Q: The target is the chemotaxis protein CheW from Brachyspira: MLDNQKINASEIAQIGGVGIGAEENASTEPSQQFLVFKIDNEEYALDVLSIEGIVGVTTITPVPGSPKYMRGLINLRGNILHIVDIRMRFGLERRDDRSIENDVIIVISTSNRRFGILADMVSDVITVYESQMTATPIANVSGLQISNVIRLENKIIMVLPIEDIVKSNDAISKAIV

The starting antibody Fv, numbered sequentially along each chain, is: VH: QVQLQESGPGLVKPSETLSLTCTVSGFSVSLTLLHWVRQAPGKGLEWLGVILGELYRHYNTPFTSRLTISVDTSKNQFSLKLSSVTAADTAVYYCARHGESSLLHWGQGTLVTVSS VL: EIVLTQSPDFQSVTPKEKVTITCRASQSVGNNLHWYQQKPDQSPKLLIKHATQSLSGIPSRFSGSGSGTDFTLTINSLEAEDAATYYCQQTNKLPFTFGQGTKLEIK

Folding the sequences together gives this model.
Amino acid sequence: MLDNQKINASEIAQIGGVGIGAEENASTEPSQQFLVFKIDNEEYALDVLSIEGIVGVTTITPVPGSPKYMRGLINLRGNILHIVDIRMRFGLERRDDRSIENDVIIVISTSNRRFGILADMVSDVITVYESQMTATPIANVSGLQISNVIRLENKIIMVLPIEDIVKSNDAISKAIV
Amino acid sequence: QVQLQESGPGLVKPSETLSLTCTVSGFSVSLTLLHWVRQAPGKGLEWLGVILGELYRHYNTPFTSRLTISVDTSKNQFSLKLSSVTAADTAVYYCARHGESSLLHWGQGTLVTVSS
Amino acid sequence: EIVLTQSPDFQSVTPKEKVTITCRASQSVGNNLHWYQQKPDQSPKLLIKHATQSLSGIPSRFSGSGSGTDFTLTINSLEAEDAATYYCQQTNKLPFTFGQGTKLEIK
Repeated sequence: MLDNQKINASEIAQIGGVGIGAEENASTEPSQQFLVFKIDNEEYALDVLSIEGIVGVTTITPVPGSPKYMRGLINLRGNILHIVDIRMRFGLERRDDRSIENDVIIVISTSNRRFGILADMVSDVITVYESQMTATPIANVSGLQISNVIRLENKIIMVLPIEDIVKSNDAISKAIV
Repeated sequence: QVQLQESGPGLVKPSETLSLTCTVSGFSVSLTLLHWVRQAPGKGLEWLGVILGELYRHYNTPFTSRLTISVDTSKNQFSLKLSSVTAADTAVYYCARHGESSLLHWGQGTLVTVSS
Repeated sequence: EIVLTQSPDFQSVTPKEKVTITCRASQSVGNNLHWYQQKPDQSPKLLIKHATQSLSGIPSRFSGSGSGTDFTLTINSLEAEDAATYYCQQTNKLPFTFGQGTKLEIK
């Protein structure tokens, strides 16, 4: 059983990983590794293999005319990276009553896009067996289909549909560059 | 730009520990997925394992008891230790950075020969 | 573990000709299949990601196709500099695995 631990940006380097020797001889069941992280006390997961890196927050430059879920841009060693606000992408209110200076940016690469997600902290990397994954037709929120959840002993963690987070183009969305 | 460079002894005696260091520039080792891959002479590529700072490690099945991958953020380096080596561990060892959903940036590789 | 089997193991080819290399996976990897080129005494170089997507700076003569279990790398007009060993790799699940390689030589 994995411990429920909170990890903020200042503690990331001090946390030992789980899943060392994640090969499971006692189970023939397929498994997958997930990064678990928090945004406004809500836990989310994404495939650890989609992560290019986790970086500390730098100045995020707003882009006029961009969609509300696009927090802005950062310059990551000469490369421009779009930063997505996941709560706004789900059509939820943004919590603007706290500083983000201790937050992290999770850099994600999919087959079509490279972008960052602003997260309060990274919690853990867990091994999830296929039987713990439920393909659930959860609501379509703001055009974003939530299809998978991870069932743990006392909680359910939503898997981010990272291929669909950044919406297809429109004239205003050209500025998401 | 992103660069990776392997270093370490080119010759290791059987039963001893192979120890290599990858020095990285252009990004920080602490929070980036980093891999080790090897290639025996005249053979194909073999994936050894991955590390994400202090958060995550995963080793290929045959190596789970012998392999340790670690980071040293102060030197912007990550390392490989492979214990109890035999001649079968003779190979070119590569470090690589995860990018574009695969192994995008590679070091030049370093040959390690295991012999008495 | 997902086994990748390439074909052929070796091919001697004439410049300007079309070359086809195949990779078959033991179970579906979706589009999480990538192609690498390795020239003698060099590290591997990523050519094609996600089965079909060329990396920036890769000559247009290289193309990839396929999904699921059957994949193909095509070189449409071989250049002398393309003499190398080519590997497919899957990243659908750990451990990552490579095909055994296909060596191309120039006649």

A: All structures and mutation effects here are computed predictions, not measurements.

Q: Is the heavy-chain E54L variant a stronger binder than the starting design?

A: No, it is predicted to be equivalent, so the start remains the baseline. Glu54 in CDR-H2 has no steady target contact, and leucine only grazes target Gly17 and Ile20, apparently too lightly to matter.

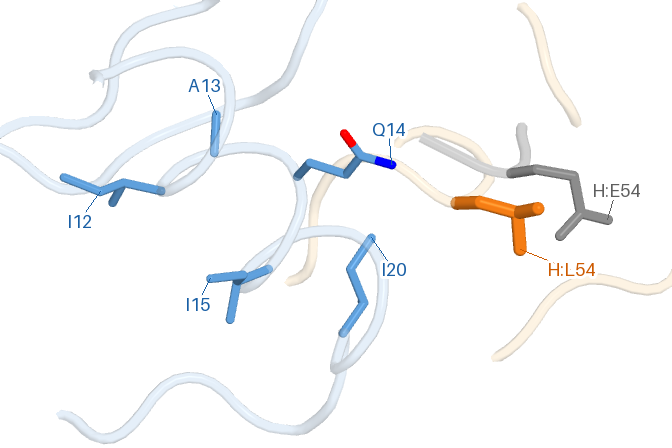
Heavy-chain E54L near target Ile15 and Ile20, with the old side chain gray, the new one orange and target residues blue. The close-ups each come from a single predicted structure, whose polar contacts are dashed; the discussion ignores those that don't recur across predictions.

Q: How does heavy-chain G26R compare with the baseline?

A: It probably underperforms and is dropped. Gly26 in CDR-H1 brushes target Arg77, and the variant cannot be placed reliably. Repulsion between the arginines or loss of glycine's backbone freedom could be responsible.

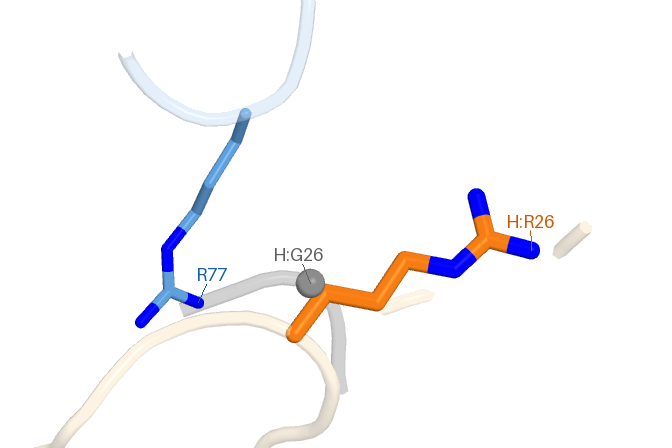
Heavy-chain G26R beside target Arg77.

Q: Do heavy-chain L55E and H58Y with light-chain F96L strengthen or weaken the complex?

A: They are predicted to weaken it, so the baseline stays. In CDR-H2, Leu55 lightly touches target Ile54, Val122 and Val125, and His58 skims target Gln33. Phe96 in CDR-L3 rests against target Leu49. The variant has no dependable pose. Putting a charge beside hydrophobic residues at position 55 may be costly, but no mutation is isolated here.

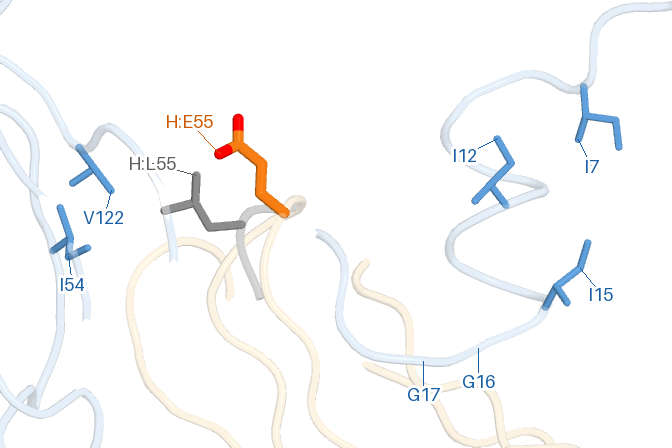
Heavy-chain L55E near target Ile15, Ile54 and Val122.

Q: Is the variant with heavy-chain G26A, L33E and H98A a stronger binder?

A: No, it is predicted to be far weaker and is discarded. Its placement is uncertain, so the old contacts are the only guide. Gly26 lies by target Arg77, Leu33 in CDR-H1 grazes target Val48, Ile51 and Glu52, and His98 in CDR-H3 hydrogen-bonds to the backbone of target Leu49. Alanine's side chain cannot make that bond, and Glu33 might repel target Glu52, though the blame cannot be apportioned.

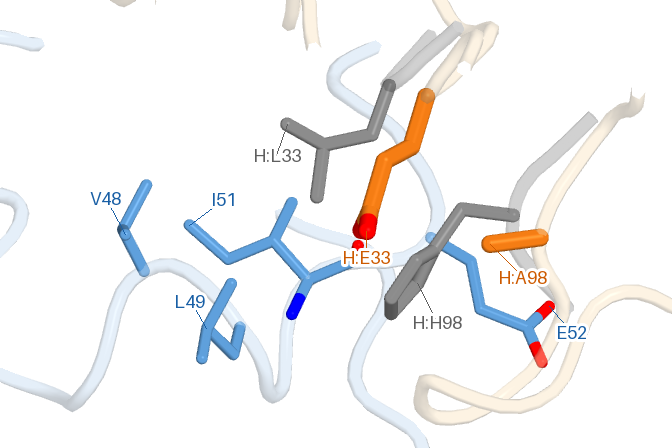
Heavy-chain L33E and H98A laid onto the baseline pose, with target Val48, Leu49, Ile51 and Glu52.

Q: How does heavy-chain Y56F affect the binder?

A: It probably outperforms the baseline by a wide margin and replaces it. Tyr56 in CDR-H2 lies against target Gln33, Val48 and Val125. Phenylalanine keeps the Gln33 and Val125 contacts in a shifted pose. This partly hydrophobic patch may prefer a ring without a hydroxyl, although the contacts alone don't explain so large a gain.

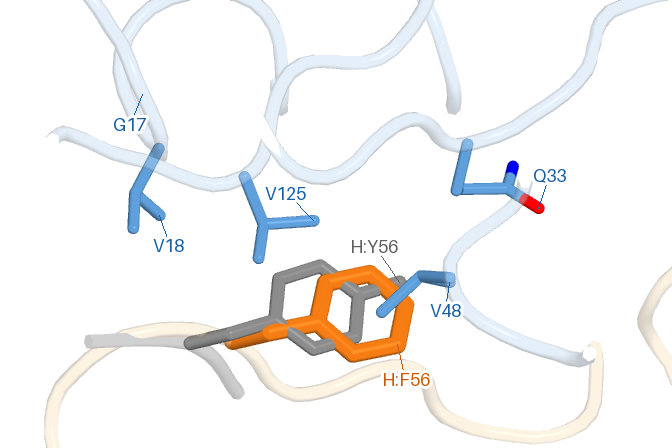
Heavy-chain Y56F with target Gln33, Val48 and Val125.

Q: Does heavy-chain T32Y strengthen or weaken the complex?

A: It weakens the modelled complex and is not kept. Thr32 in CDR-H1 hydrogen-bonds to the backbone of target Glu52, whereas tyrosine leans on target Glu52 and Gly53. As the pose shifts, heavy-chain Leu33 gains packing with target Ile51 and a backbone bond with Glu52, while heavy-chain Ser101 loses its bond to target Ser109. In this setting, the losses seem to outweigh the gains.

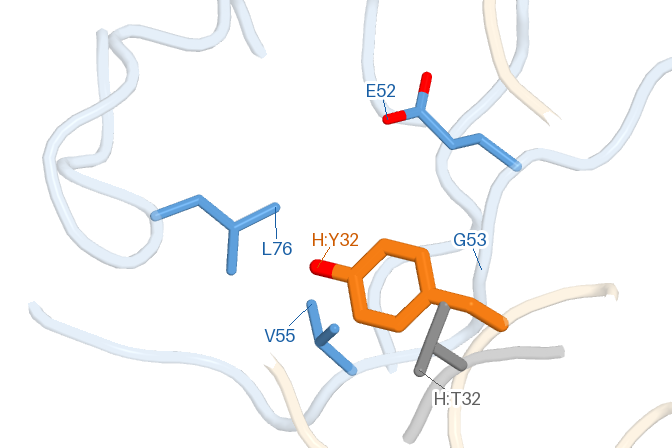
Heavy-chain T32Y with target Glu52, Gly53, Val55 and Leu76.

Q: Is the heavy-chain H98Y variant a stronger binder than the baseline?

A: Yes, it is predicted to be stronger and becomes the baseline. Tyrosine preserves the bond to target Leu49's backbone and also packs against that residue, which plausibly helps. The pose moves too: heavy-chain Ser101 switches its bond to the backbone of target Ser109, light-chain Asn31 bonds to target Ser111, and heavy-chain Arg97 no longer sits near the like-charged target Arg77.

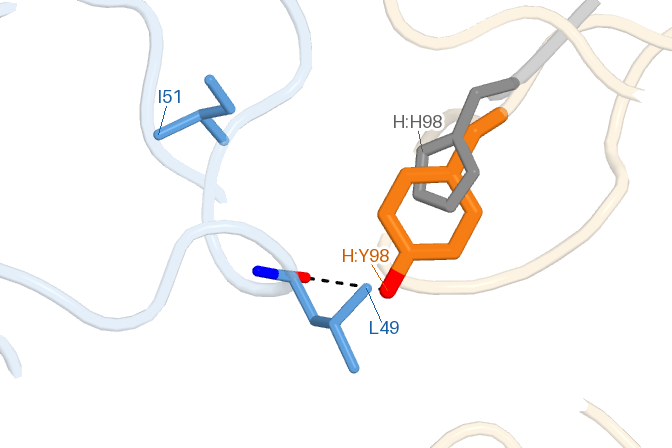
Heavy-chain H98Y beside target Leu49 and Ile51.

Q: How does light-chain K93Q fare?

A: It probably matches the baseline, which stays. Lys93 in CDR-L3 only skims target Pro30, Ser31 and Leu49, and glutamine skims Leu49 alone, suggesting a peripheral position.

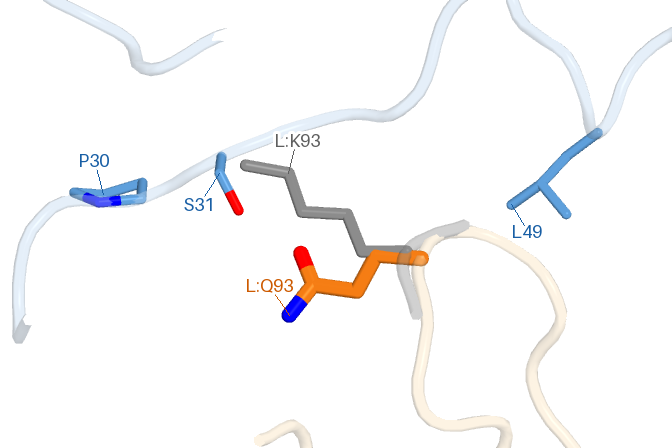
Light-chain K93Q near target Pro30, Ser31 and Leu49.

Q: Does heavy-chain L31D strengthen or weaken the complex?

A: It is expected to do neither, so the baseline is unchanged. Either residue at this CDR-H1 position makes a backbone-to-backbone hydrogen bond with target Ile54. Aspartate trades packing against Ile54 for target Val55 and forms a salt bridge with target Arg77, which heavy-chain Phe27 now contacts too. However, heavy-chain Arg97 comes close to that same positive charge, and heavy-chain Glu100 loses its backbone bond to target Glu52. These effects may cancel.

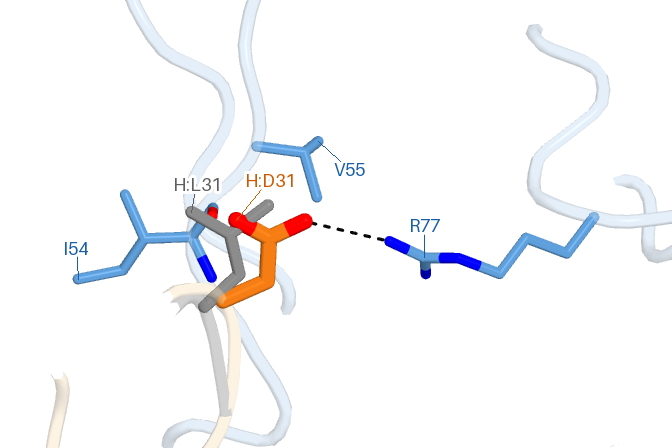
Heavy-chain L31D with target Ile54, Val55 and Arg77.

Q: Is the heavy-chain G99R variant a stronger binder?

A: No, its computed binding is equivalent, and it is set aside. Gly99 in CDR-H3 hardly reaches target Glu52, while arginine lies against it and forms a salt bridge. Heavy-chain Leu33 also gains packing with target Ile51. Possible repulsion from target Arg114 and the loss of heavy-chain Ser101's bond to target Ser109 may offset both gains.

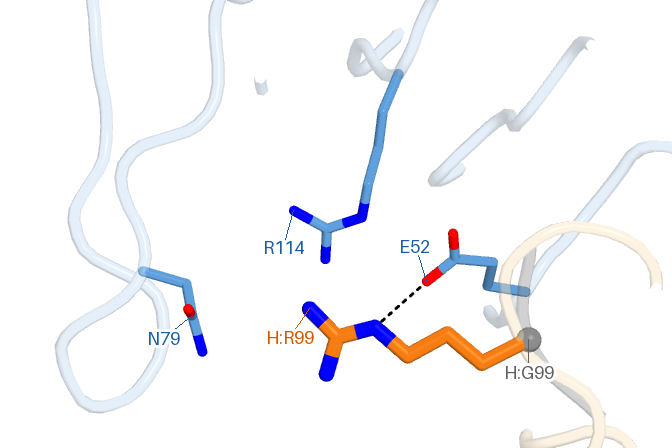
Heavy-chain G99R with target Glu52, Asn79 and Arg114.

Q: How does heavy-chain Y98W compare with the baseline?

A: It probably underperforms, so tyrosine stays. Tryptophan retains both the hydrogen bond and the packing with target Leu49, but the pose shifts and heavy-chain Gly26 loses a backbone bond to target Arg77. The bulkier ring may fit only by displacing the antibody.

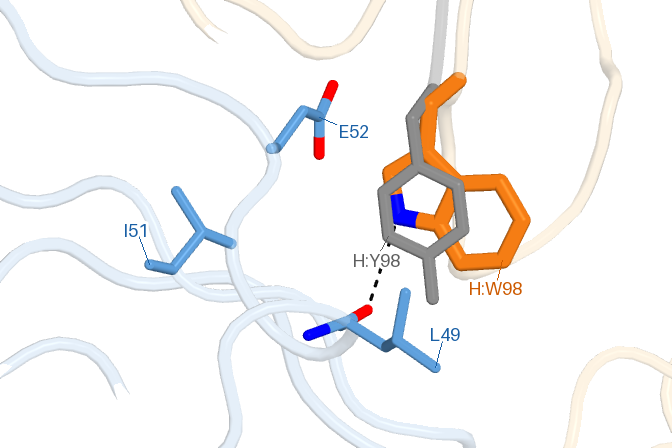
Heavy-chain Y98W with target Leu49, Ile51 and Glu52.

Q: Does heavy-chain L33V with light-chain K49Q and L94T strengthen or weaken the complex?

A: The combination is predicted to weaken it greatly and is dropped. No reliable pose emerges. K49Q removes a framework charge near target Lys174, which might ease repulsion. But L94T puts a smaller, polar residue where CDR-L3 presses against target Leu49, and L33V shortens a side chain near target Ile51. Lost hydrophobic contact is a plausible cause, though each mutation's share is unknown.

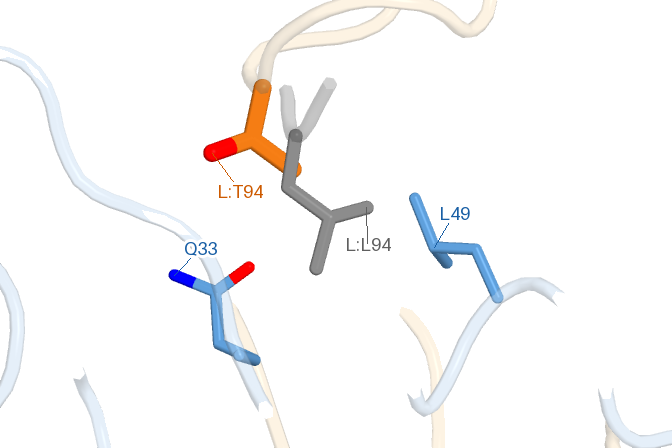
Light-chain L94T laid onto the baseline pose, with target Gln33 and Leu49.

Q: Is the variant with heavy-chain L31D and T32Y plus light-chain F96L a stronger binder?

A: Yes, it is predicted to be stronger, and all three mutations enter the baseline. Asp31 keeps the backbone bond with target Ile54 while its packing moves to target Val55. Tyr32 exchanges threonine's hydrogen bond for contact across target Glu52, Gly53 and Val55. Leu96, like phenylalanine, sits against target Leu49.

Elsewhere, heavy-chain Leu33 gains packing with target Ile51 and a backbone bond with Glu52, heavy-chain Leu55 meets target Asp124, and light-chain Asn31 loses its bond to target Ser111. L31D alone is neutral, T32Y alone hurts an earlier baseline, and F96L is never isolated, so the benefit may depend on the combination.

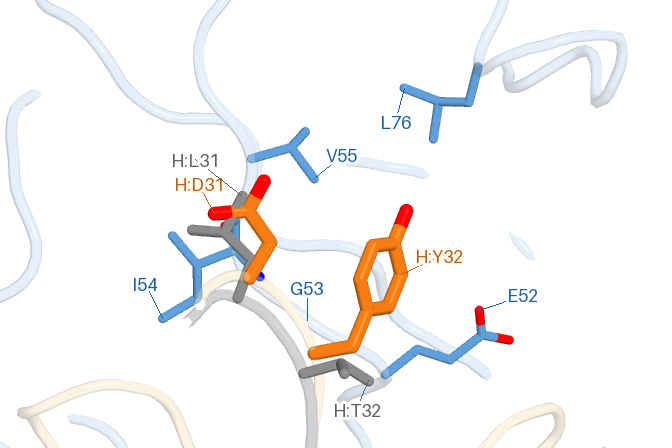
Heavy-chain L31D and T32Y with target Glu52, Gly53, Ile54 and Val55.

Q: How does heavy-chain L52A affect the binder?

A: It probably underperforms the baseline, so leucine stays. Leu52 in CDR-H2 just reaches target Ile51 and Ile54, whereas alanine makes no steady contact. Heavy-chain Leu33 loses its packing with target Ile51, and heavy-chain Glu100 its bond to target Glu52. Separating heavy-chain Arg97 from target Arg114 apparently does not compensate. Leu52 may help hold its neighbors in place.

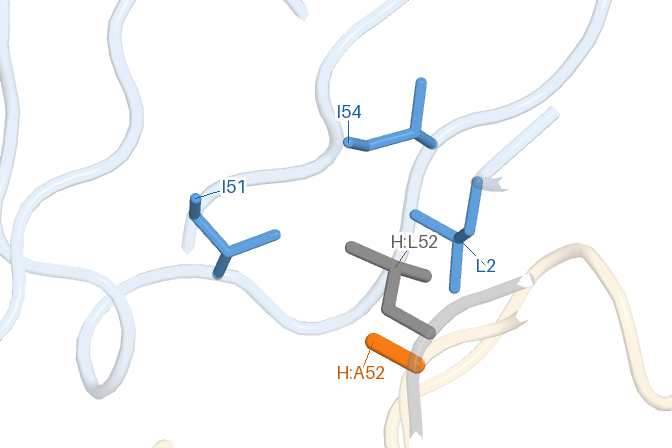
Heavy-chain L52A near target Leu2, Ile51 and Ile54.

Q: Which design is best overall?

A: The one carrying heavy-chain L31D, T32Y, Y56F and H98Y with light-chain F96L. It has a confidently modelled interface and is predicted to bind far better than the start: VH: QVQLQESGPGLVKPSETLSLTCTVSGFSVSDYLLHWVRQAPGKGLEWLGVILGELFRHYNTPFTSRLTISVDTSKNQFSLKLSSVTAADTAVYYCARYGESSLLHWGQGTLVTVSS VL: EIVLTQSPDFQSVTPKEKVTITCRASQSVGNNLHWYQQKPDQSPKLLIKHATQSLSGIPSRFSGSGSGTDFTLTINSLEAEDAATYYCQQTNKLPLTFGQGTKLEIK

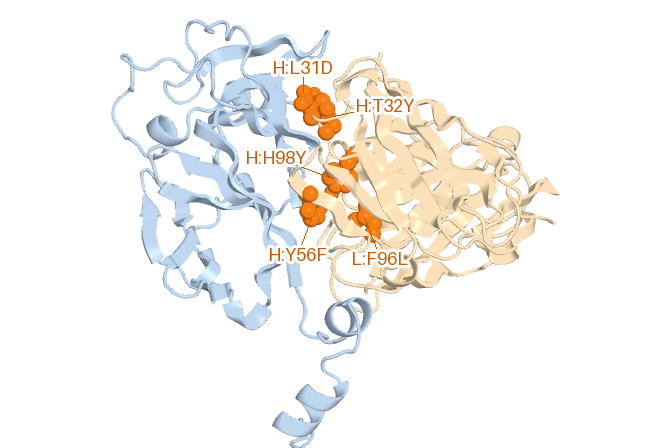
The whole final complex, with the target pale blue, the binder pale orange and side chains that differ from the start as orange spheres.

Q: What does this target want from a binder?

A: The predictions favor hydrophobic packing around hydrogen bonds to the target's backbone. On the heavy chain, the clearest preferences are phenylalanine at 56, against target Gln33, Val48 and Val125, and tyrosine at 98, against target Leu49. Light-chain Leu94 and Leu96 also cover Leu49.

Along the target strand around Glu52 and Ile54, they favor heavy-chain Asp31, Tyr32 and Leu33 as a set, supplying backbone bonds and an aromatic surface, with heavy-chain Leu52 and Leu55 nearby. Heavy-chain Ser101 and light-chain Gln53 add polar links to target Ser109 and Ser111.

They disfavor heavy-chain arginine at 26, alanine at 52 and tryptophan at 98, along with combinations that make interface leucines charged or polar. Added salt bridges alone bring no predicted gain.